The target was the Lar family restriction alleviation protein from Anaerotruncus rubiinfantis.

Target sequence: MADLKPCPFCGSKAEYIERGNEHTGLKETSVHCTSCGTKQVHKWLKYKFDFDFVREKTIEAWNRRITNG

Starting minibinder sequence: GEEEAEIRVREDENGFRIVIYFNNKNGGPESYELTYKRPPSRSLKRRILEFIADYLRYIIEEIEDEDPELARALRRIYRRILRMLRRLEQ

Here is the predicted structure of the unmutated complex.
């Protein structure tokens, strides 16, 4: 995605994916590196949050670098 | 865990996986997971742990006023990550 920084571990492009899980009532948002396969996953209570909010938080967590960055 | 947050760490032939579970009262994720699909080198393991430590510090600062019990549990986890980092330096 255009707003994802490169993988902090290998520098390759990253991809954002959203999923719902019908059995658990959870939303799953993830970012993974397309090269090294490093994957960040958040799980959220499905009814508490919309996808715009969880997407923003997921991308923010991936983009955060170093203590001030 | 028995607290407001719990961490599980697994390292094996399939990779290195860290999962943090949250008991969020005021909003936030149920869990955070970072997975590397191969056994990491020592330097990569350090970088992964540093990434998670930075994430924890950010989350703690965001929730401290709203959920101090969760913040305390996350600080305990943060200190455990820091201890793991110190062990890698040896």
């Amino acid at each position: 995605m255009a707003d994802l920084k490169p993988c902090p571990f290998c520098g390759s492009k990253a991809e954002y994916i959203e999923r719902g899980n019908e059995h658990t009532g959870l939303k799953e948002t993830s970012v993974h590196c397309t090269s090294c396969g490093t994957k960040q996953v958040h799980k959220w209570l499905k009814y508490k949050f919309d996808f715009d909010f969880v997407r923003e938080k997921t991308i923010e967590a991936w983009n955060r670098r170093i203590t001030n960055g | 865990g028995e607290e407001e947050a719990e961490i599980r760490v697994r390292e094996d032939e399939n990779g290195f996986r860290i999962v943090i579970y949250f008991n969020n009262k005021n909003g936030g994720p149920e869990s955070y997971e970072l997975t590397y699909k191969r056994p990491p080198s020592r330097s990569l393991k350090r970088r992964i742990l540093e990434f998670i430590a930075d994430y924890l510090r950010y989350i703690i600062e965001e929730i401290e006023d709203e959920d101090p019990e969760l913040a305390r549990a996350l600080r305990r986890i943060y200190r455990r990550i820091l201890r793991m980092l110190r062990r890698l330096e040896q």

However plausible they may seem, all the structures and binding effects described here were computed, not measured.

For the variant with tyrosine in place of the binder's Ile48, the prediction was severely impaired binding relative to the parent, meaning the best design so far. Ile48, in the first helix, had rested against the target's Phe9. Tyrosine kept that contact and also reached the target's Thr38, packing and hydrogen bonding there. These added contacts did not explain the loss, although a large ring may have fitted poorly in a space suited to isoleucine. Ile48 was retained.

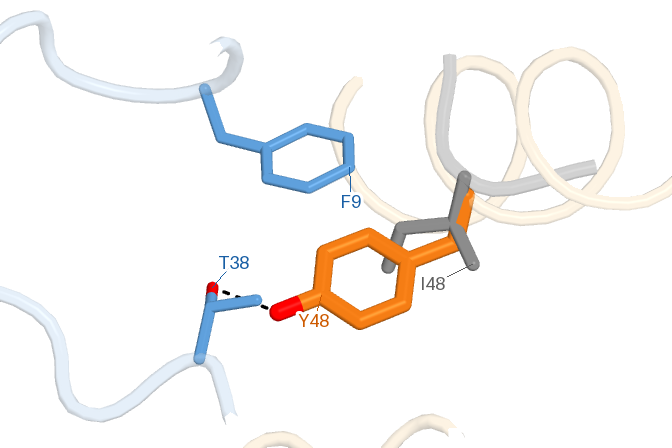
Tyrosine in place of binder Ile48 is shown near target Phe9 and Thr38, with the old side chain gray, the new one orange and the target's residues blue. Throughout, dashed lines are the polar contacts of just the one model drawn; the description keeps to bonds found in a majority of the models.

Binding was evaluated for aspartate in place of the binder's Glu30, a replacement predicted to help. This position lay in the third strand, which paired with a target strand through backbone hydrogen bonds. Both residues made such a bond to the target's Lys43 and touched its Leu45. Aspartate gave up packing on Trp44 but hydrogen bonded to the backbone of Leu45 and Lys46, and met Lys46 through packing and a salt bridge. The shorter side chain may have fitted more closely against this target loop. The variant became the parent.

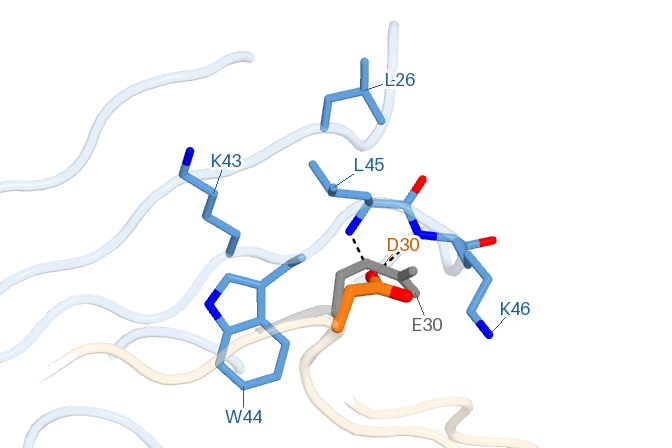
Aspartate in place of binder Glu30 is shown with target Leu26, Lys43, Trp44, Leu45 and Lys46.

Computationally, the binder carrying glutamine in place of Glu50 bound comparably to the parent. Neither side chain at this helix position made a lasting contact with the target, so removing the charge probably mattered little. The salt bridge from binder Asp30 to target Lys46 disappeared without evident cost, suggesting that it was dispensable. The parent was unchanged.

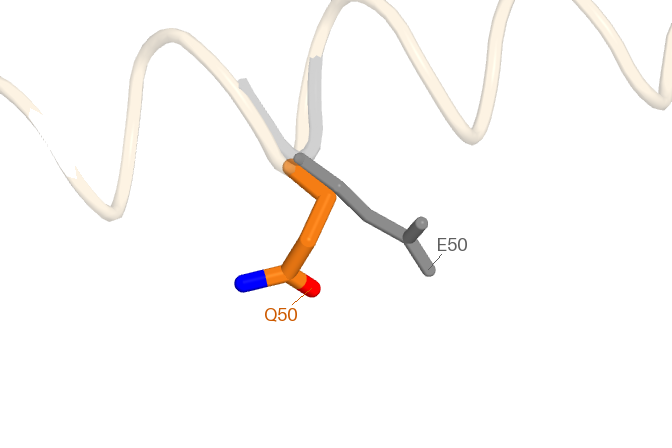
Glutamine in place of binder Glu50 is shown, with no target residue near enough to be drawn.

Methionine in place of the binder's Tyr58 had no appreciable effect on predicted binding. In the parent, this helix residue lay against the target's Arg64, and methionine lay against both Arg64 and Glu60. Long charged side chains have nonpolar stems, which a flexible methionine could apparently cover as adequately as a ring. Tyr58 was kept.

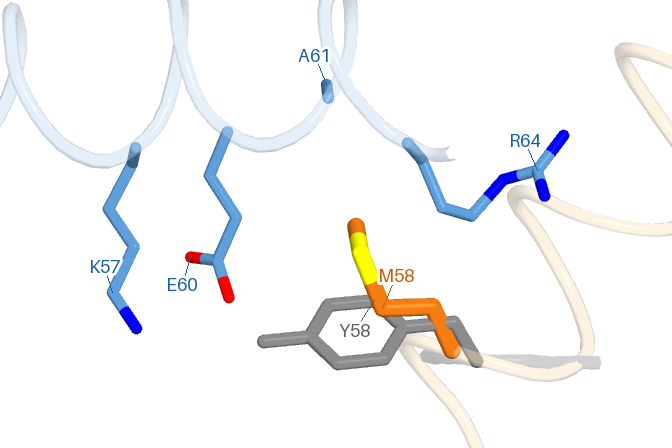
Methionine in place of binder Tyr58 is shown with target Lys57, Glu60, Ala61 and Arg64.

With lysine in place of the binder's Arg47, the modelled target was engaged about as well as by the parent. From the helix, arginine had hydrogen bonded to the backbone of the target's Pro8 and Phe9 while packing against Phe9. Lysine preserved only the packing, which implied that those hydrogen bonds contributed little on balance. The replacement was not carried forward.

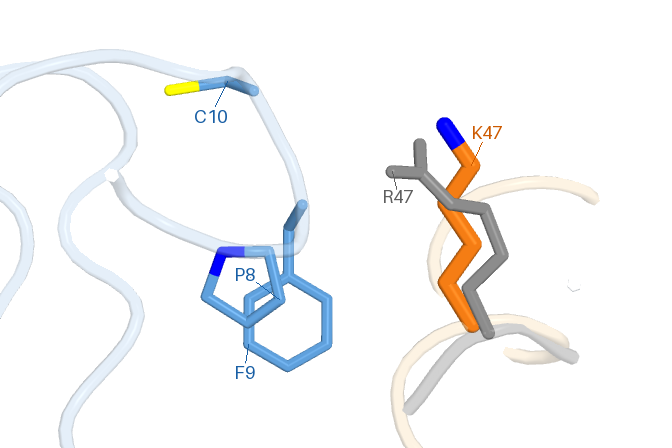
Lysine in place of binder Arg47 is shown with target Pro8, Phe9 and Cys10.

The computed result for methionine in place of the binder's Tyr55 was greatly impaired binding. Tyrosine had projected from the helix to hydrogen bond with the target's His42 and to pack against its Ala61. The variant could not be placed reliably on the target, so its contacts could not be read. Methionine lacked both the ring and the hydroxyl, and either loss might have been responsible. Tyr55 stayed.

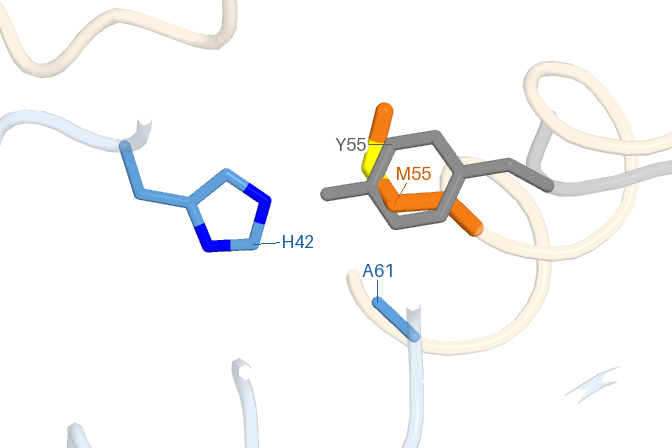
Methionine in place of binder Tyr55 is shown with target His42 and Ala61.

Phenylalanine in place of the binder's Tyr55 was also evaluated, and it hurt predicted binding badly. The ring still touched the target's Ala61, but the hydrogen bond to His42 was gone. Among other changes, the backbone bond between binder Ser31 and target Lys43 was lost. Because phenylalanine differs from tyrosine only in lacking the hydroxyl, the comparison pointed to that group as an anchor, consistent with the methionine result. The parent again kept its tyrosine.

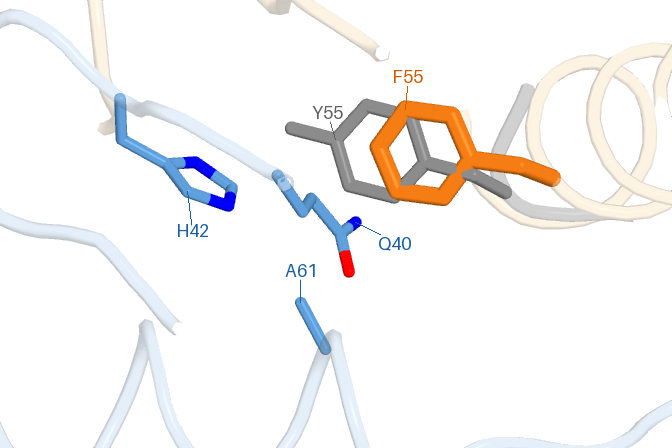
Phenylalanine in place of binder Tyr55 is shown with target Gln40, His42 and Ala61.

In the calculations, the binder carrying methionine in place of Phe51 bound far less favorably than the parent. The phenylalanine ring had reached from the helix to the target's Pro8, Phe9 and Trp62, whereas methionine touched only Phe9. The strand pairing also lost the bond from binder Ser31 to target Lys43. Nonpolar character alone was apparently insufficient here, perhaps because a flexible chain could not reproduce the flat face of a ring. The variant was set aside.

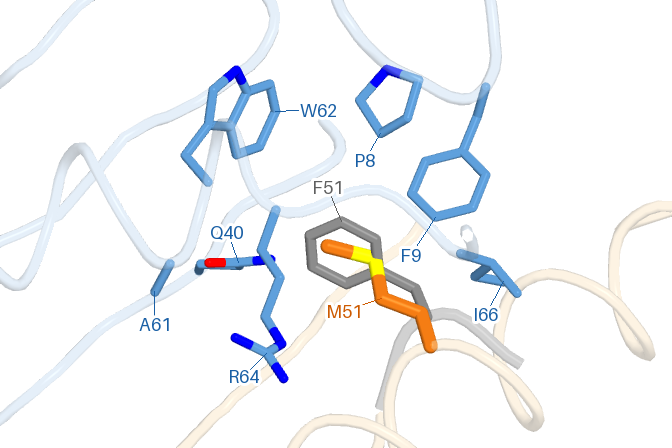
Methionine in place of binder Phe51 is shown with target Pro8, Phe9, Gln40, Ala61, Trp62, Arg64 and Ile66.

Leucine in place of the binder's Asp30 left predicted binding essentially unchanged. It kept the backbone bond to the target's Lys43 and packed against Trp44 and Leu45, but gave up aspartate's salt bridge and hydrogen bonds to the target loop. Negative charge therefore seemed unnecessary. Leucine and aspartate are both shorter than glutamate and branch at the same carbon, so shape may have been their shared advantage. Asp30 remained in the parent.

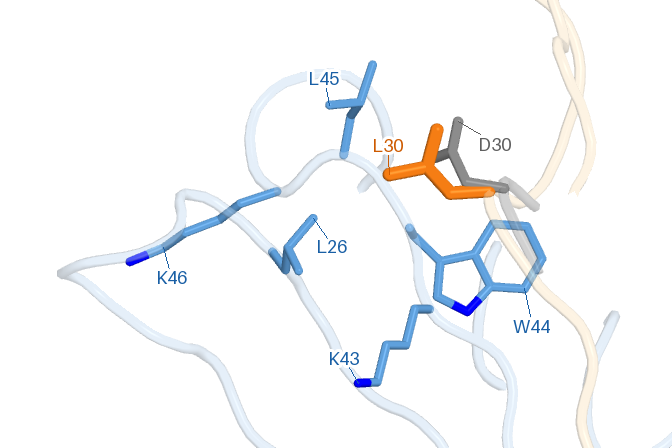
Leucine in place of binder Asp30 is shown with target Leu26, Lys43, Trp44, Leu45 and Lys46.

With aspartate in place of the binder's Phe51, predicted engagement of the target was much worse than for the parent. No dependable arrangement of the complex emerged to compare with the ring's contacts to the target's Pro8, Phe9 and Trp62. A small charged group would be expected to cover this nonpolar patch poorly and to resist giving up its surrounding water. The replacement was discarded.

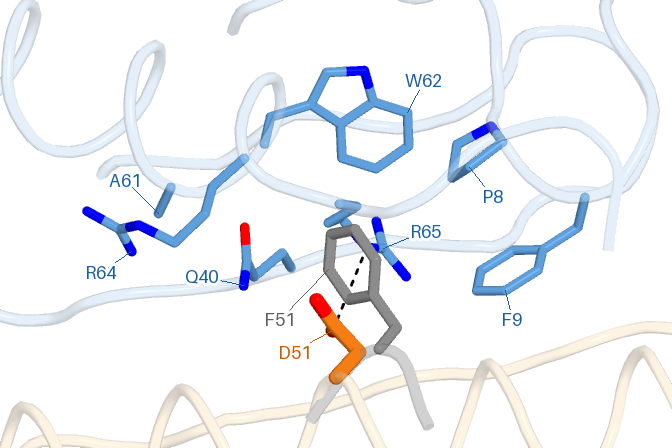
Aspartate in place of binder Phe51 is shown with target Pro8, Phe9, Gln40, Ala61, Trp62, Arg64 and Arg65.

For histidine in place of the binder's Phe51, the prediction was improved binding. Histidine lost the contact with the target's Trp62 but, unlike methionine, stayed against both Pro8 and Phe9. Elsewhere, binder Asp54 gained a salt bridge to target Arg64 and binder Leu34 reached target Phe9, while the Asp30 salt bridge lapsed. Taken together, the replacements at position 51 suggested a need for a flat ring, with the smaller, more polar one perhaps letting its neighbors settle closer. This variant, carrying Asp30 and His51, became the parent.

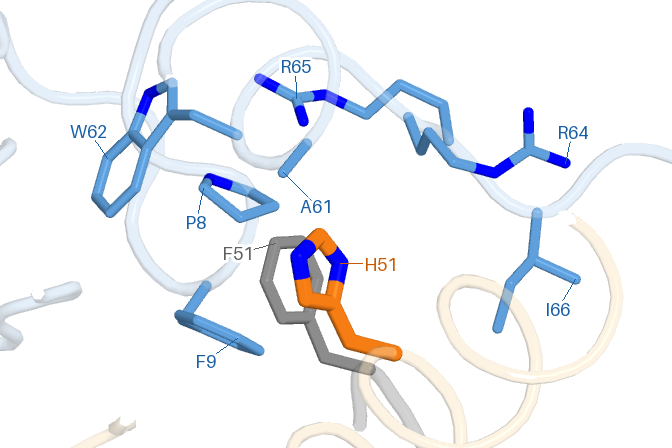
Histidine in place of binder Phe51 is shown with target Pro8, Phe9, Ala61, Trp62, Arg64, Arg65 and Ile66.

When binding was evaluated for methionine in place of the binder's Leu34, the replacement was predicted to hurt. Leucine, in the third strand, had nestled against the target's Phe9, Thr38 and Gln40. Methionine lost Thr38, and the binder's His51 no longer touched the target's Pro8. Branched leucine probably filled this space better, and a restored salt bridge at binder Asp30 did not make up the difference. Leu34 was retained.

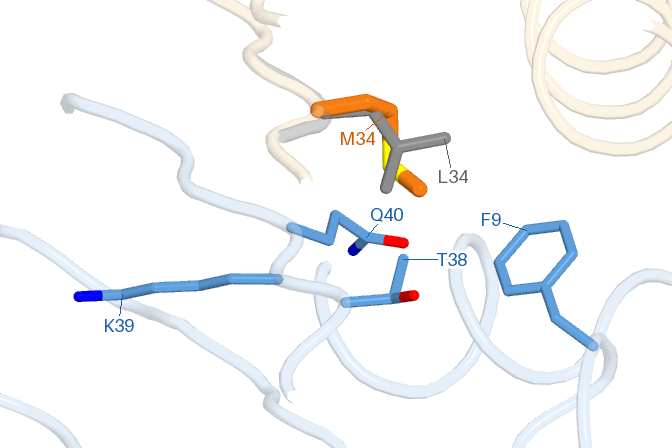
Methionine in place of binder Leu34 is shown with target Phe9, Thr38, Lys39 and Gln40.

Computationally, the binder carrying proline in place of Lys37 bound more favorably than the parent. In the loop just beyond the third strand, lysine had only grazed the target's Gly37, whereas proline packed against it. Binder Glu33 also gained packing on target Val41, and binder Asp30 regained its salt bridge to target Lys46. Glycine leaves its backbone accessible to a compact neighbor, and proline may also have stiffened the binder loop in a useful shape. Pro37 joined Asp30 and His51 in the new parent.

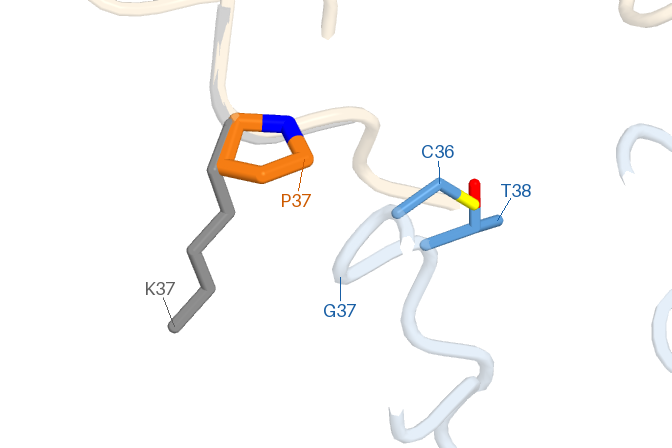
Proline in place of binder Lys37 is shown with target Cys36, Gly37 and Thr38.

Leucine in place of the binder's Gly28 made no real difference to computed binding. From the loop preceding the third strand, both residues merely brushed the target's Trp44 and Phe49. Those aromatic groups might have suited a nonpolar partner, but leucine made no firm contact with them, and small shifts elsewhere brought no net gain. Gly28 was kept.

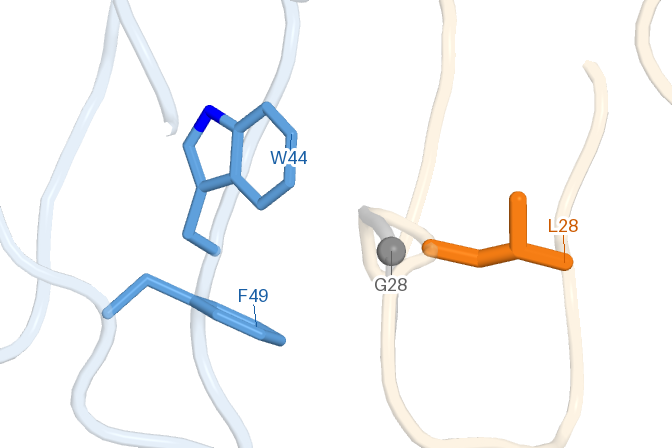
Leucine in place of binder Gly28 is shown with target Trp44 and Phe49.

With methionine in place of the binder's Arg47, the target was predicted to be engaged about as well as by the parent. Like lysine, methionine lay against the target's Phe9 without arginine's hydrogen bonds to the backbone of Pro8 and Phe9. Since it also lacked a charge, a long side chain covering Phe9 appeared to be enough. The parent kept Arg47.

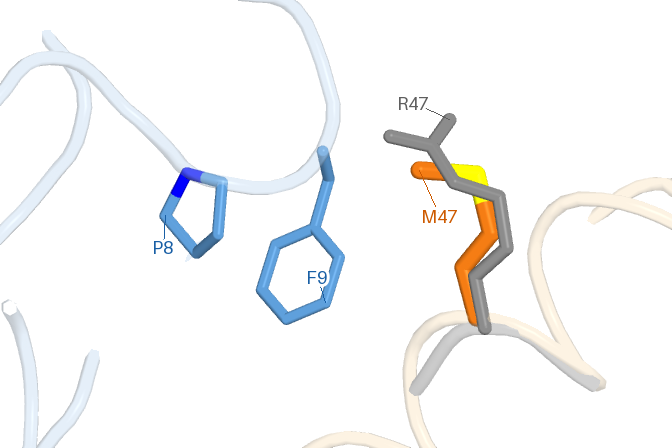
Methionine in place of binder Arg47 is shown with target Pro8 and Phe9.

The modelled outcome for phenylalanine in place of the binder's Pro37 was sharply impaired binding. Phenylalanine maintained the contact with the target's Gly37 and extended to its Lys39, so the contacts alone did not account for the decline. As with lysine, the loop lacked proline's backbone constraint, and the bulky ring may have been an added burden. Pro37 was retained.

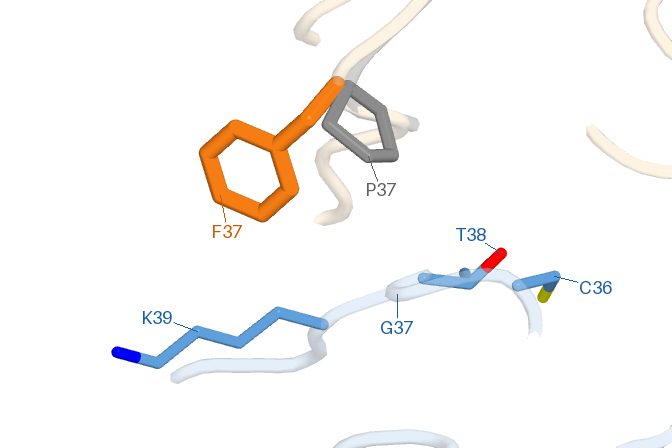
Phenylalanine in place of binder Pro37 is shown with target Cys36, Gly37, Thr38 and Lys39.

The best design overall carried aspartate in place of Glu30, proline in place of Lys37 and histidine in place of Phe51. It was predicted to bind far better than the starting design, and its interface was modelled with confidence.

Final sequence: GEEEAEIRVREDENGFRIVIYFNNKNGGPDSYELTYPRPPSRSLKRRILEHIADYLRYIIEEIEDEDPELARALRRIYRRILRMLRRLEQ

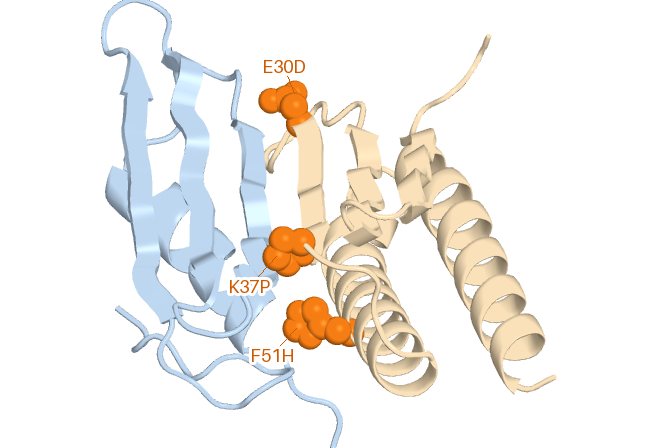
The final complex is shown with the target pale blue, the binder pale orange and the side chains that differ from the start as orange spheres.

Against this target, the predictions favored a binder strand, residues 30 to 35, paired by its backbone with the target's Lys39, Val41 and Lys43, together with a helix covering the target's Pro8 and Phe9. Along the strand, they favored a compact branched side chain at position 30, either aspartate or leucine, and leucine at 34, followed by proline at 37 against the target's Gly37. In the helix, they favored isoleucine over tyrosine at 48, a flat ring at 51, preferably histidine, and tyrosine at 55 with its hydroxyl bonded to the target's His42. Binder positions 28, 47, 50 and 58 tolerated the replacements tried.

The changes to avoid, by the same predictions, were bulky rings at binder positions 37 and 48, methionine at 34, loss of the ring at 51 and loss of the hydroxyl at 55. Extra contacts were no guarantee of better predicted binding, which seemed to depend more on side-chain shape and one well-placed hydrogen bond.